# Designing a minibinder against an Actinomycetes VOC domain-containing protein

Target sequence: MADKTLDHVGMSVPDLDAAVAFFTGHFAAREVFRLPRVDGGAGRLGAPDDAAFALAMLDIGGARVELIQWWSPDAAGTPPRADLPGGTHLGIEVDDLPGALAALAAVPGVGVIGGPVTFEEGPTPGMSNAFVTTPWGGLIELLSWSS

Starting minibinder: SSDAPIKFSEDDVKLLQQLQDALEKAVENGLAEADMKKIEDILKKLFAGQGITLTEEEAKKAAKKLADKIKANPSLGNIGVLAGELVRLIKAQQ

Predicted starting complex, target first:
């Protein structure tokens, strides 16, 4: 029996339908299942007990991403910074990094941080990457392995 | 057939909440037969909502599998995780 495996990564989103469409439209995500709004029991997910939520489980190339929309009465509006403790990002491999980056840059609310950069030396020679922010402030690393 | 997303309705959410409560009670009571029967009945309703009629033996097996998971790790007793486990069980029936 396997010791431990990563089942999924969770991401909080402000609008579940829009976030699902973003990943299905730009990252070939497939929706596995969806729960509509759930009232009560959010404390078991680490949120205030009186928060409500809805969620969707996505599959991106065999990896699972869980998107959760919250209705939380006292939530602060500032997206988490990736350079602070607890900051995270998704790394997503793409076939055509310049094309994917150009398509994403045209999406309202997407920010391009930088790239593409190709690394000739170091632990990942031949890798290129670029970073974007989602319309809700999530950080995504796009990467490809070129010849 | 099998690649379509499973979309739970508002009625399914209520059944999943009842399932969560029933699983907690069953684990607390040492998996007593009456508590396990309640879980079986809720599972039959959830599967019927997806077009699947469980047999009595299938419902017992599914209820025991879920109850054992919650007993081993009570943090799995949240509705999002239960929905994911139910999806795995539904896919196995298809």
């Amino acid at each position: 029996m396997a010791d431990k495996t990563l089942d999924h990564v969770g991401m909080s989103v402000p609008d579940l339908d829009a976030a699902v469409a973003f990943f299905t439209g730009h990252f070939a995500a497939r929706e596995v299942f969806r729960l509509p709004r759930v009232d009560g029991g959010a404390g078991r997910l680490g949120a205030p007990d009186d928060a409500a939520f809805a969620l969707a489980m996505l599959d991106i190339g065999g990896a699972r991403v869980e998107l959760i929309q919250w209705w939380s009465p006292d939530a602060a509006g500032t997206p988490p910074r990736a350079d602070l403790p607890g900051g995270t990002h998704l790394g997503i491999e793409v076939d055509d990094l310049p094309g994917a980056l150009a398509a994403l840059a045209a999406v309202p609310g997407v920010g391009v941080i930088g790239g593409p950069v190709t690394f000739e030396e170091g632990p990942t020679p031949g890798m290129s990457n670029a970073f974007v922010t989602t319309p809700w402030g999530g950080l995504i690393e796009l990467l490809s392995w070129s010849s | 057939s099998s690649d379509a997303p499973i979309k739970f309705s508002e009625d399914d959410v209520k059944l999943l909440q009842q399932l969560q409560d029933a699983l907690e009670k069953a684990v607390e009571n040492g998996l007593a037969e009456a508590d396990m029967k309640k879980i079986e009945d809720i599972l039959k309703k959830l599967f019927a909502g997806q077009g699947i009629t469980l047999t009595e033996e299938e419902a017992k097996k599914a209820a025991k599998k879920l109850a054992d998971k919650i007993k081993a790790n009570p943090s799995l007793g949240n509705i999002g995780v239960l929905a994911g486990e139910l999806v795995r069980l539904i896919k196995a029936q298809q």

All structures and outcomes here were computed, and none was measured in an experiment.

## Trial 1: D21->A and P74->D

Neither D21, in the binder's first helix, nor P74, in a binder loop, had a lasting contact with the target. With both replaced, computed binding went up, and this design became the current lead. The new residues also stayed clear of the target, so contacts did not explain the gain.

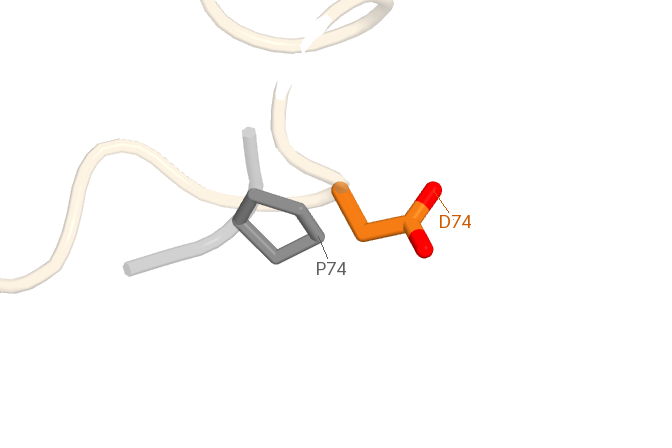
P74->D, with the old side chain gray and the new one orange; target residues, blue in close-ups, are too distant to appear here. Here and below, any dashes link polar atoms that lie close in one sampled model; a bond that most other predictions lack is treated as absent in the text.

## Trial 2: D3->G and Q17->I

Binder loop residue D3 grazed target R30 and E31, while Q17, in the first helix, hydrogen-bonded to the backbone of target D39. Computed binding went down. Both new residues lost touch with the target, and isoleucine's inability to form a side-chain hydrogen bond may have contributed.

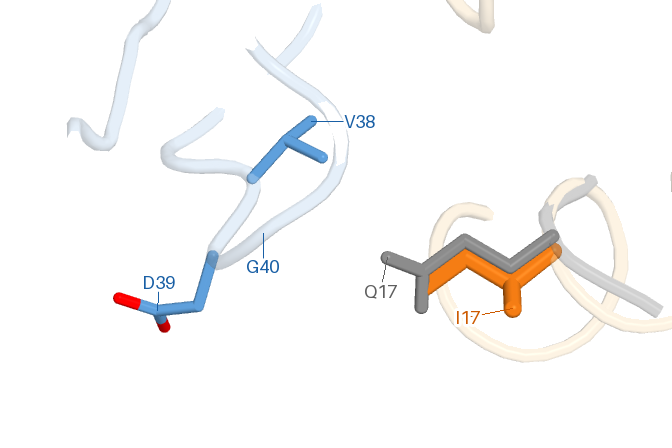
Q17->I beside target V38, D39 and G40.

## Trial 3: I6->V and E24->K

The backbone of binder loop residue I6 hydrogen-bonded to that of target V32 and R34. E24, in the first helix, formed a salt bridge with target R44. Computed binding held about level, and the current lead stayed. V6 kept the backbone bonds, K24 lost the bridge, and binder I79 reached target L35. The bridge appeared dispensable, or its loss was offset.

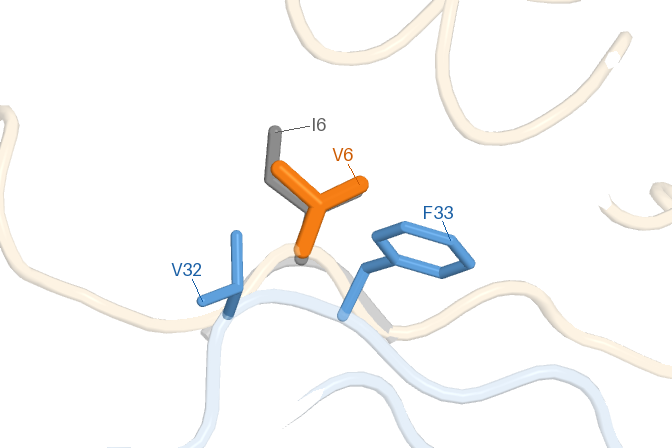
I6->V beside target V32 and F33.

## Trial 4: F8->L and N78->V

In the binder's loops, F8 lay against target F33 and L35 and bonded to the R34 backbone, while N78 touched target L45. The changes sent computed binding down. L8 lost F33 but kept the rest, and V78 touched both R44 and L45. Leucine probably covered the hydrophobic patch less fully than the aromatic ring, though V78 could share the blame.

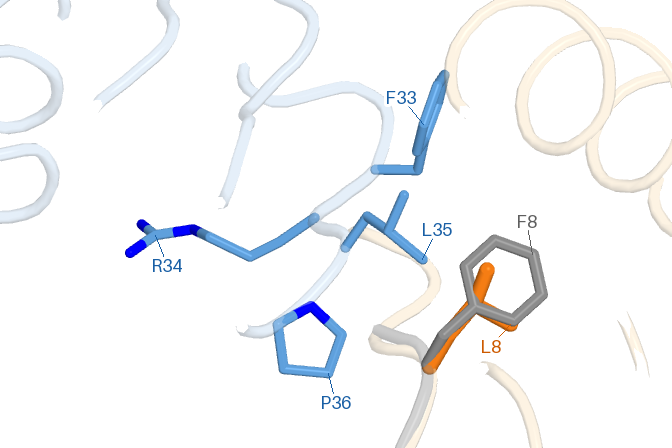
F8->L beside target F33, R34, L35 and P36.

## Trial 5: D3->N and I6->M

Binder D3 brushed target R30 and E31, and I6 paired with the target strand through its backbone. Computed binding went down. N3 brushed only R30, while M6 kept the pairing and added contact with target F33. Methionine may have suited an extended backbone less well than a beta-branched residue, or the charge of D3 may have mattered.

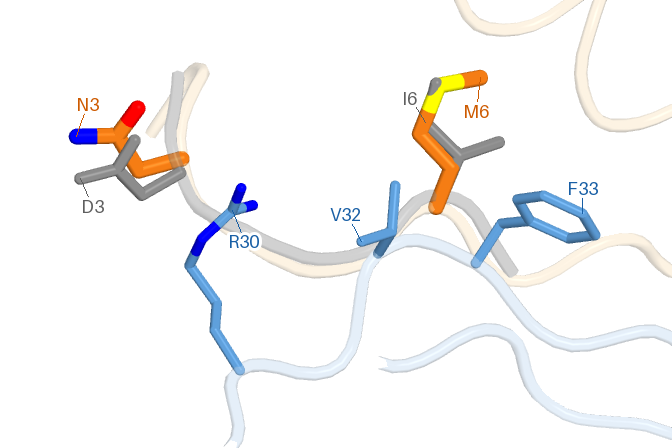
I6->M and D3->N with target R30, V32 and F33.

## Trial 6: F8->D and E24->W

These changes replaced the binder's ring against target F33 and L35 and its salt bridge to target R44. Computed binding went down steeply, and the model could not place the binder reliably. Since losing the bridge had been tolerated before, a charge on the hydrophobic patch was the likelier cause, although the bulky tryptophan could not be excluded.

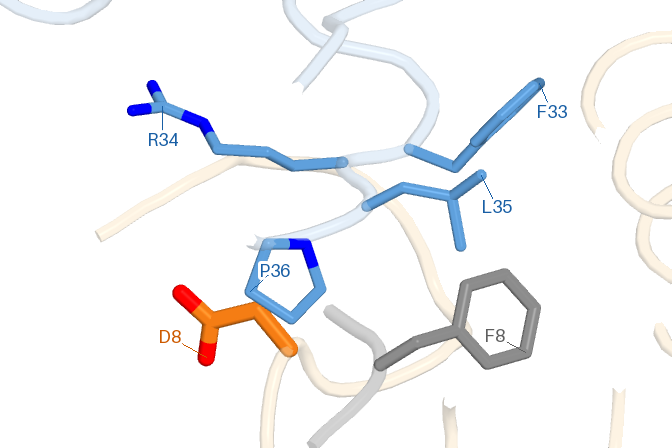
F8->D, overlaid on the earlier design's pose, with target F33, R34, L35 and P36.

## Trial 7: Q17->S and E24->L

Both positions made polar links from the binder's first helix, Q17 to the target D39 backbone and E24 to target R44. Computed binding went far down. S17 made no lasting contact, and L24 only skimmed R44. Serine was probably too short to replace glutamine's hydrogen bond, and losing both links together may have deepened the fall.

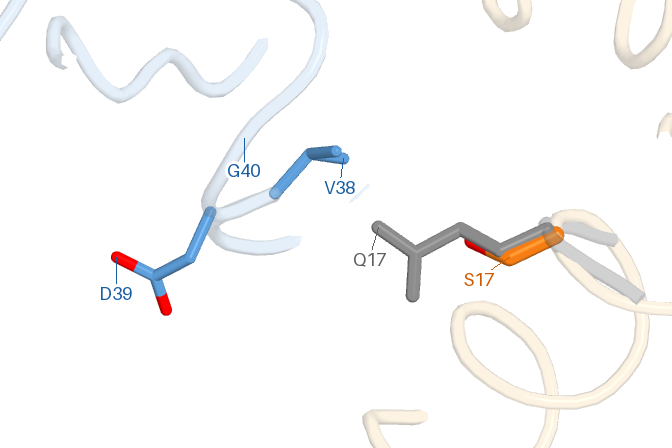
Q17->S near target V38, D39 and G40.

## Trial 8: F8->E and E24->Y

Binder F8 covered target F33 and L35, and E24 paired with target R44. The pair drove computed binding sharply down, leaving no dependable model of the complex. Glutamate, like aspartate, is costly to strip of water against nonpolar side chains. That fitted a need for a hydrophobic residue at position 8, though an aromatic at 24 again accompanied the change.

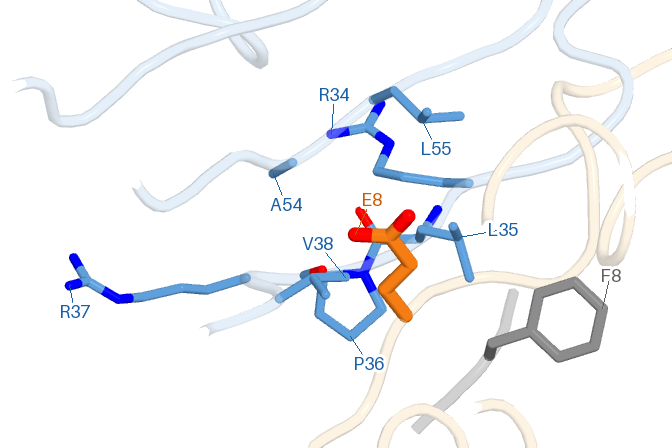
F8->E, overlaid on the earlier design's pose, with target R34 through V38, A54 and L55.

## Trial 9: K7->Y and D11->E

Binder loop residue K7 sat near the similarly positive target R34, while D11, in the first helix, had no regular target partner. Computed binding went up, making this the current lead. Y7 hydrogen-bonded to target E31 and rested against E31 and R34, whereas E11 stayed off the interface. Trading repulsion for a ring with a polar tip was the likely benefit, though it was not tested alone.

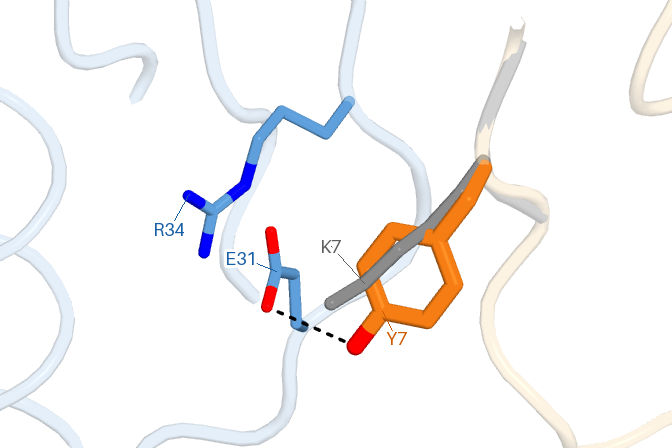
K7->Y with target E31 and R34.

## Trial 10: P5->R and Y7->E

Binder loop residue P5 leaned on target E31, and Y7 engaged both E31 and R34. Here computed binding went down. R5 formed a salt bridge with E31 but also approached the positive R34. E7 only grazed R34, and binder N78 lost a contact with target R44. The new charges apparently could not make up for the tyrosine's fit or the proline's rigidity.

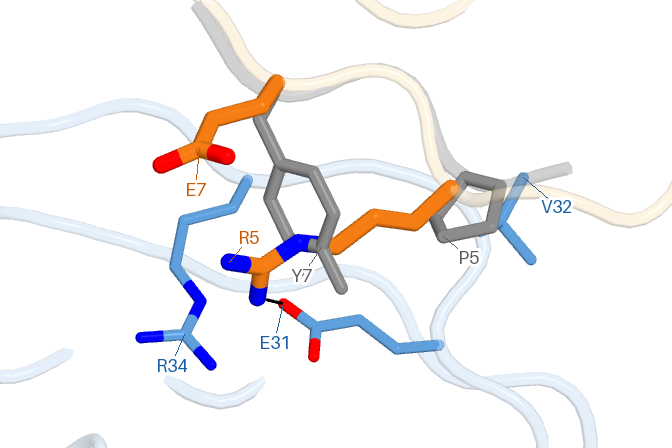
P5->R and Y7->E with target E31, V32 and R34.

## Trial 11: D3->E and V87->I

Binder D3 lightly touched target R30, and V87, in the fourth helix, sat against target F33. Although both changes were conservative, computed binding went down heavily. E3 brushed R30 and E31, I87 still met F33, and binder K91 came near the like-charged R30. Crowding by isoleucine was possible, but the contacts did not account for so large a drop.

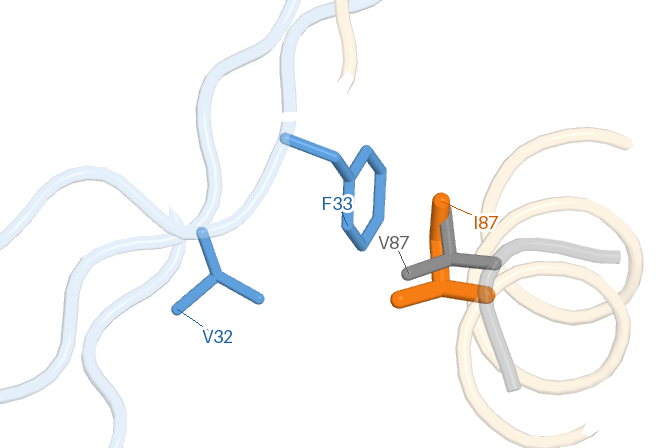
V87->I beside target V32 and F33.

## Trial 12: P5->H and V13->E

Binder P5 touched target E31, while V13, in the first helix, nestled against target loop residues P36 and V38. Computed binding went down by a wide margin, and the binder's placement became uncertain. A carboxylate facing that nonpolar loop was a plausible cause, but the loss of proline may also have counted.

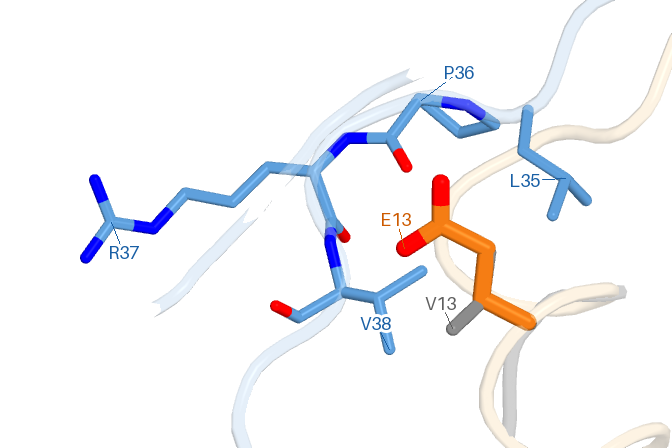
V13->E, overlaid on the earlier design's pose, with target L35, P36, R37 and V38.

## Trial 13: A4->V and V13->E

Binder loop residue A4 made a glancing contact with target V32, and V13 met target P36 and V38. Computed binding went steeply down. V4 lost its contact, while E13 lay against L35, P36 and V38. Binder I79 gained L35, but A83 lost it and N78 lost target R44. A large fall with a different companion change strengthened the case against a charge at position 13.

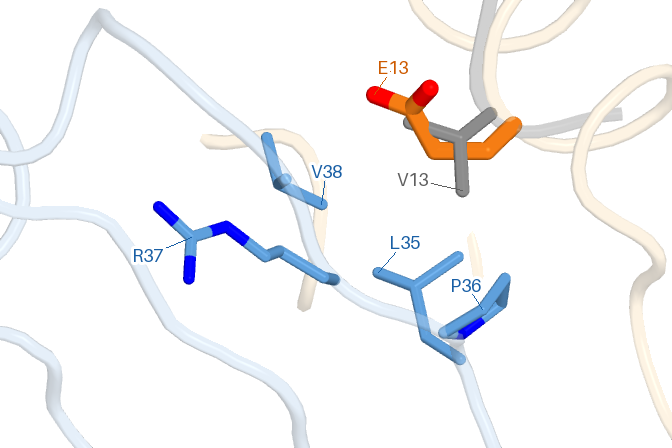
V13->E with target L35, P36, R37 and V38.

## Trial 14: E24->K and G77->D

Target R44 was held by a salt bridge from binder E24 and a hydrogen bond from the loop backbone at G77. Computed binding was essentially unchanged, so the current lead remained. D77 leaned against R44 and took over the bridge, while K24 put a positive charge nearby and binder N78 lost contact with the arginine. Gains and losses probably cancelled.

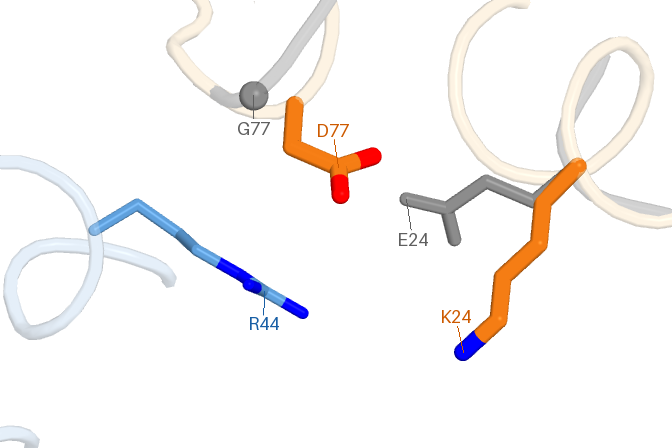
G77->D and E24->K around target R44.

## Trial 15: I6->V, Q18->E, E24->K and I70->Q

Binder I6 paired with the target strand, and E24 bridged to target R44. Q18 and I70, in the first and third helices, lay away from the target. Computed binding went up, and all four changes entered the current lead.

V6 kept the backbone bonds, while E18, K24 and Q70 had no persistent target contacts. Binder D74, introduced in trial 1, now formed a salt bridge with R44 as G77 and N78 let go of it, and I79 gained target L35. Because I6->V and E24->K had been neutral together in an earlier design, the other two changes may have helped indirectly, but none was isolated.

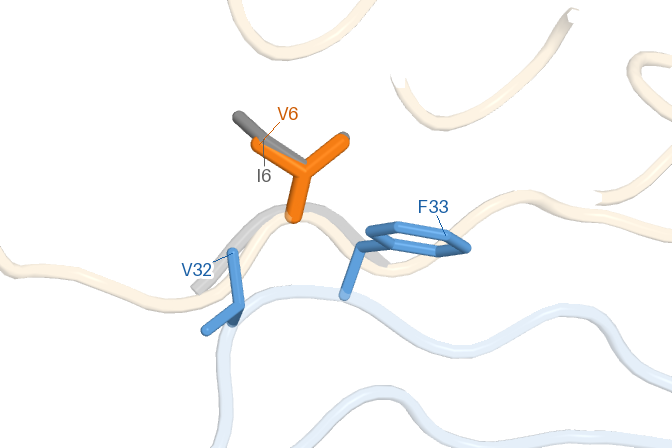
I6->V with target V32 and F33.

## Trial 16: V13->I, L16->A, I79->T and R88->K

In the binder's first helix, V13 met target P36 and V38, and L16 grazed L35. In the fourth, I79 lay against target L35, V38 and F53, and R88 bridged to target D7. Computed binding went down greatly. I13 added L35, but T79 kept only V38, and A16 and K88 lost their contacts. A thinner hydrophobic interface and the missing salt bridge were both plausible causes.

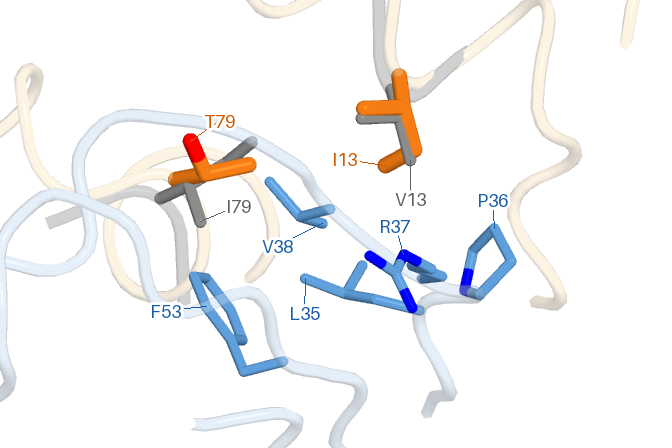
V13->I and I79->T with target L35, P36, R37, V38 and F53.

## Trial 17: V6->A, V13->A, Q17->N and R88->M

Binder V6 paired with the target strand, V13 touched target P36 and V38, Q17 bonded to target D39, and R88 bridged to target D7. Computed binding went far down, and no trustworthy arrangement of the complex emerged. Shortening three side chains and removing a charge probably weakened several anchors at once.

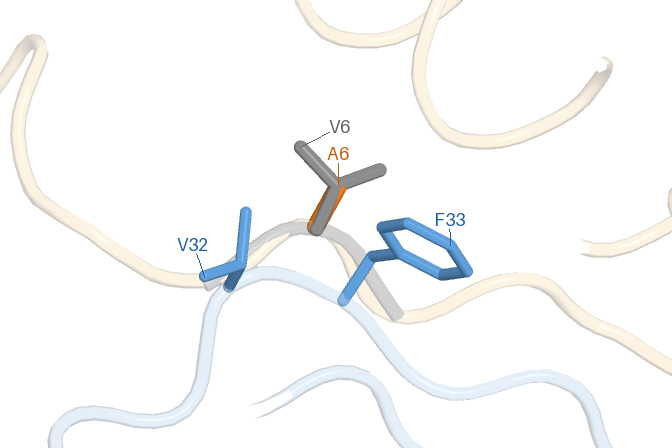
V6->A next to target V32 and F33.

## What the predictions favor

The best design came from trial 15, with computed binding far above the start and a confidently modelled interface. It carried I6->V, K7->Y, D11->E, Q18->E, D21->A, E24->K, I70->Q and P74->D.

Final minibinder: SSDAPVYFSEEDVKLLQELQAALKKAVENGLAEADMKKIEDILKKLFAGQGITLTEEEAKKAAKKLADKQKANDSLGNIGVLAGELVRLIKAQQ

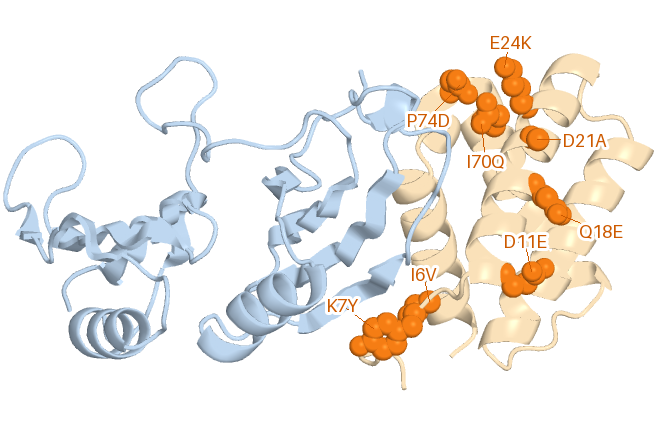
The final complex, with the target pale blue, the binder pale orange and side chains that differ from the start as orange spheres.

The predictions favor a binder that pairs its backbone with target V32 and R34, using valine or isoleucine at position 6, tyrosine at 7 to meet target E31 and R34, and proline at 5. They also favor hydrophobic cover for target F33, L35, P36, V38 and F53, supplied by the aromatic F8 and the aliphatic V13, I79, A83 and V87 of the binder.

Around that patch, the favored designs kept binder Q17 for the target D39 backbone and R88 for target D7. Target R44 accepted an acidic partner from binder position 24, 74 or 77.

Changes were always tested in groups, so single assignments remain inferences. With that caution, the predictions argue against acidic residues at binder positions 8 and 13, smaller side chains at 8, 17 and 79, and assuming that a larger residue at 6 or 87 will fit better.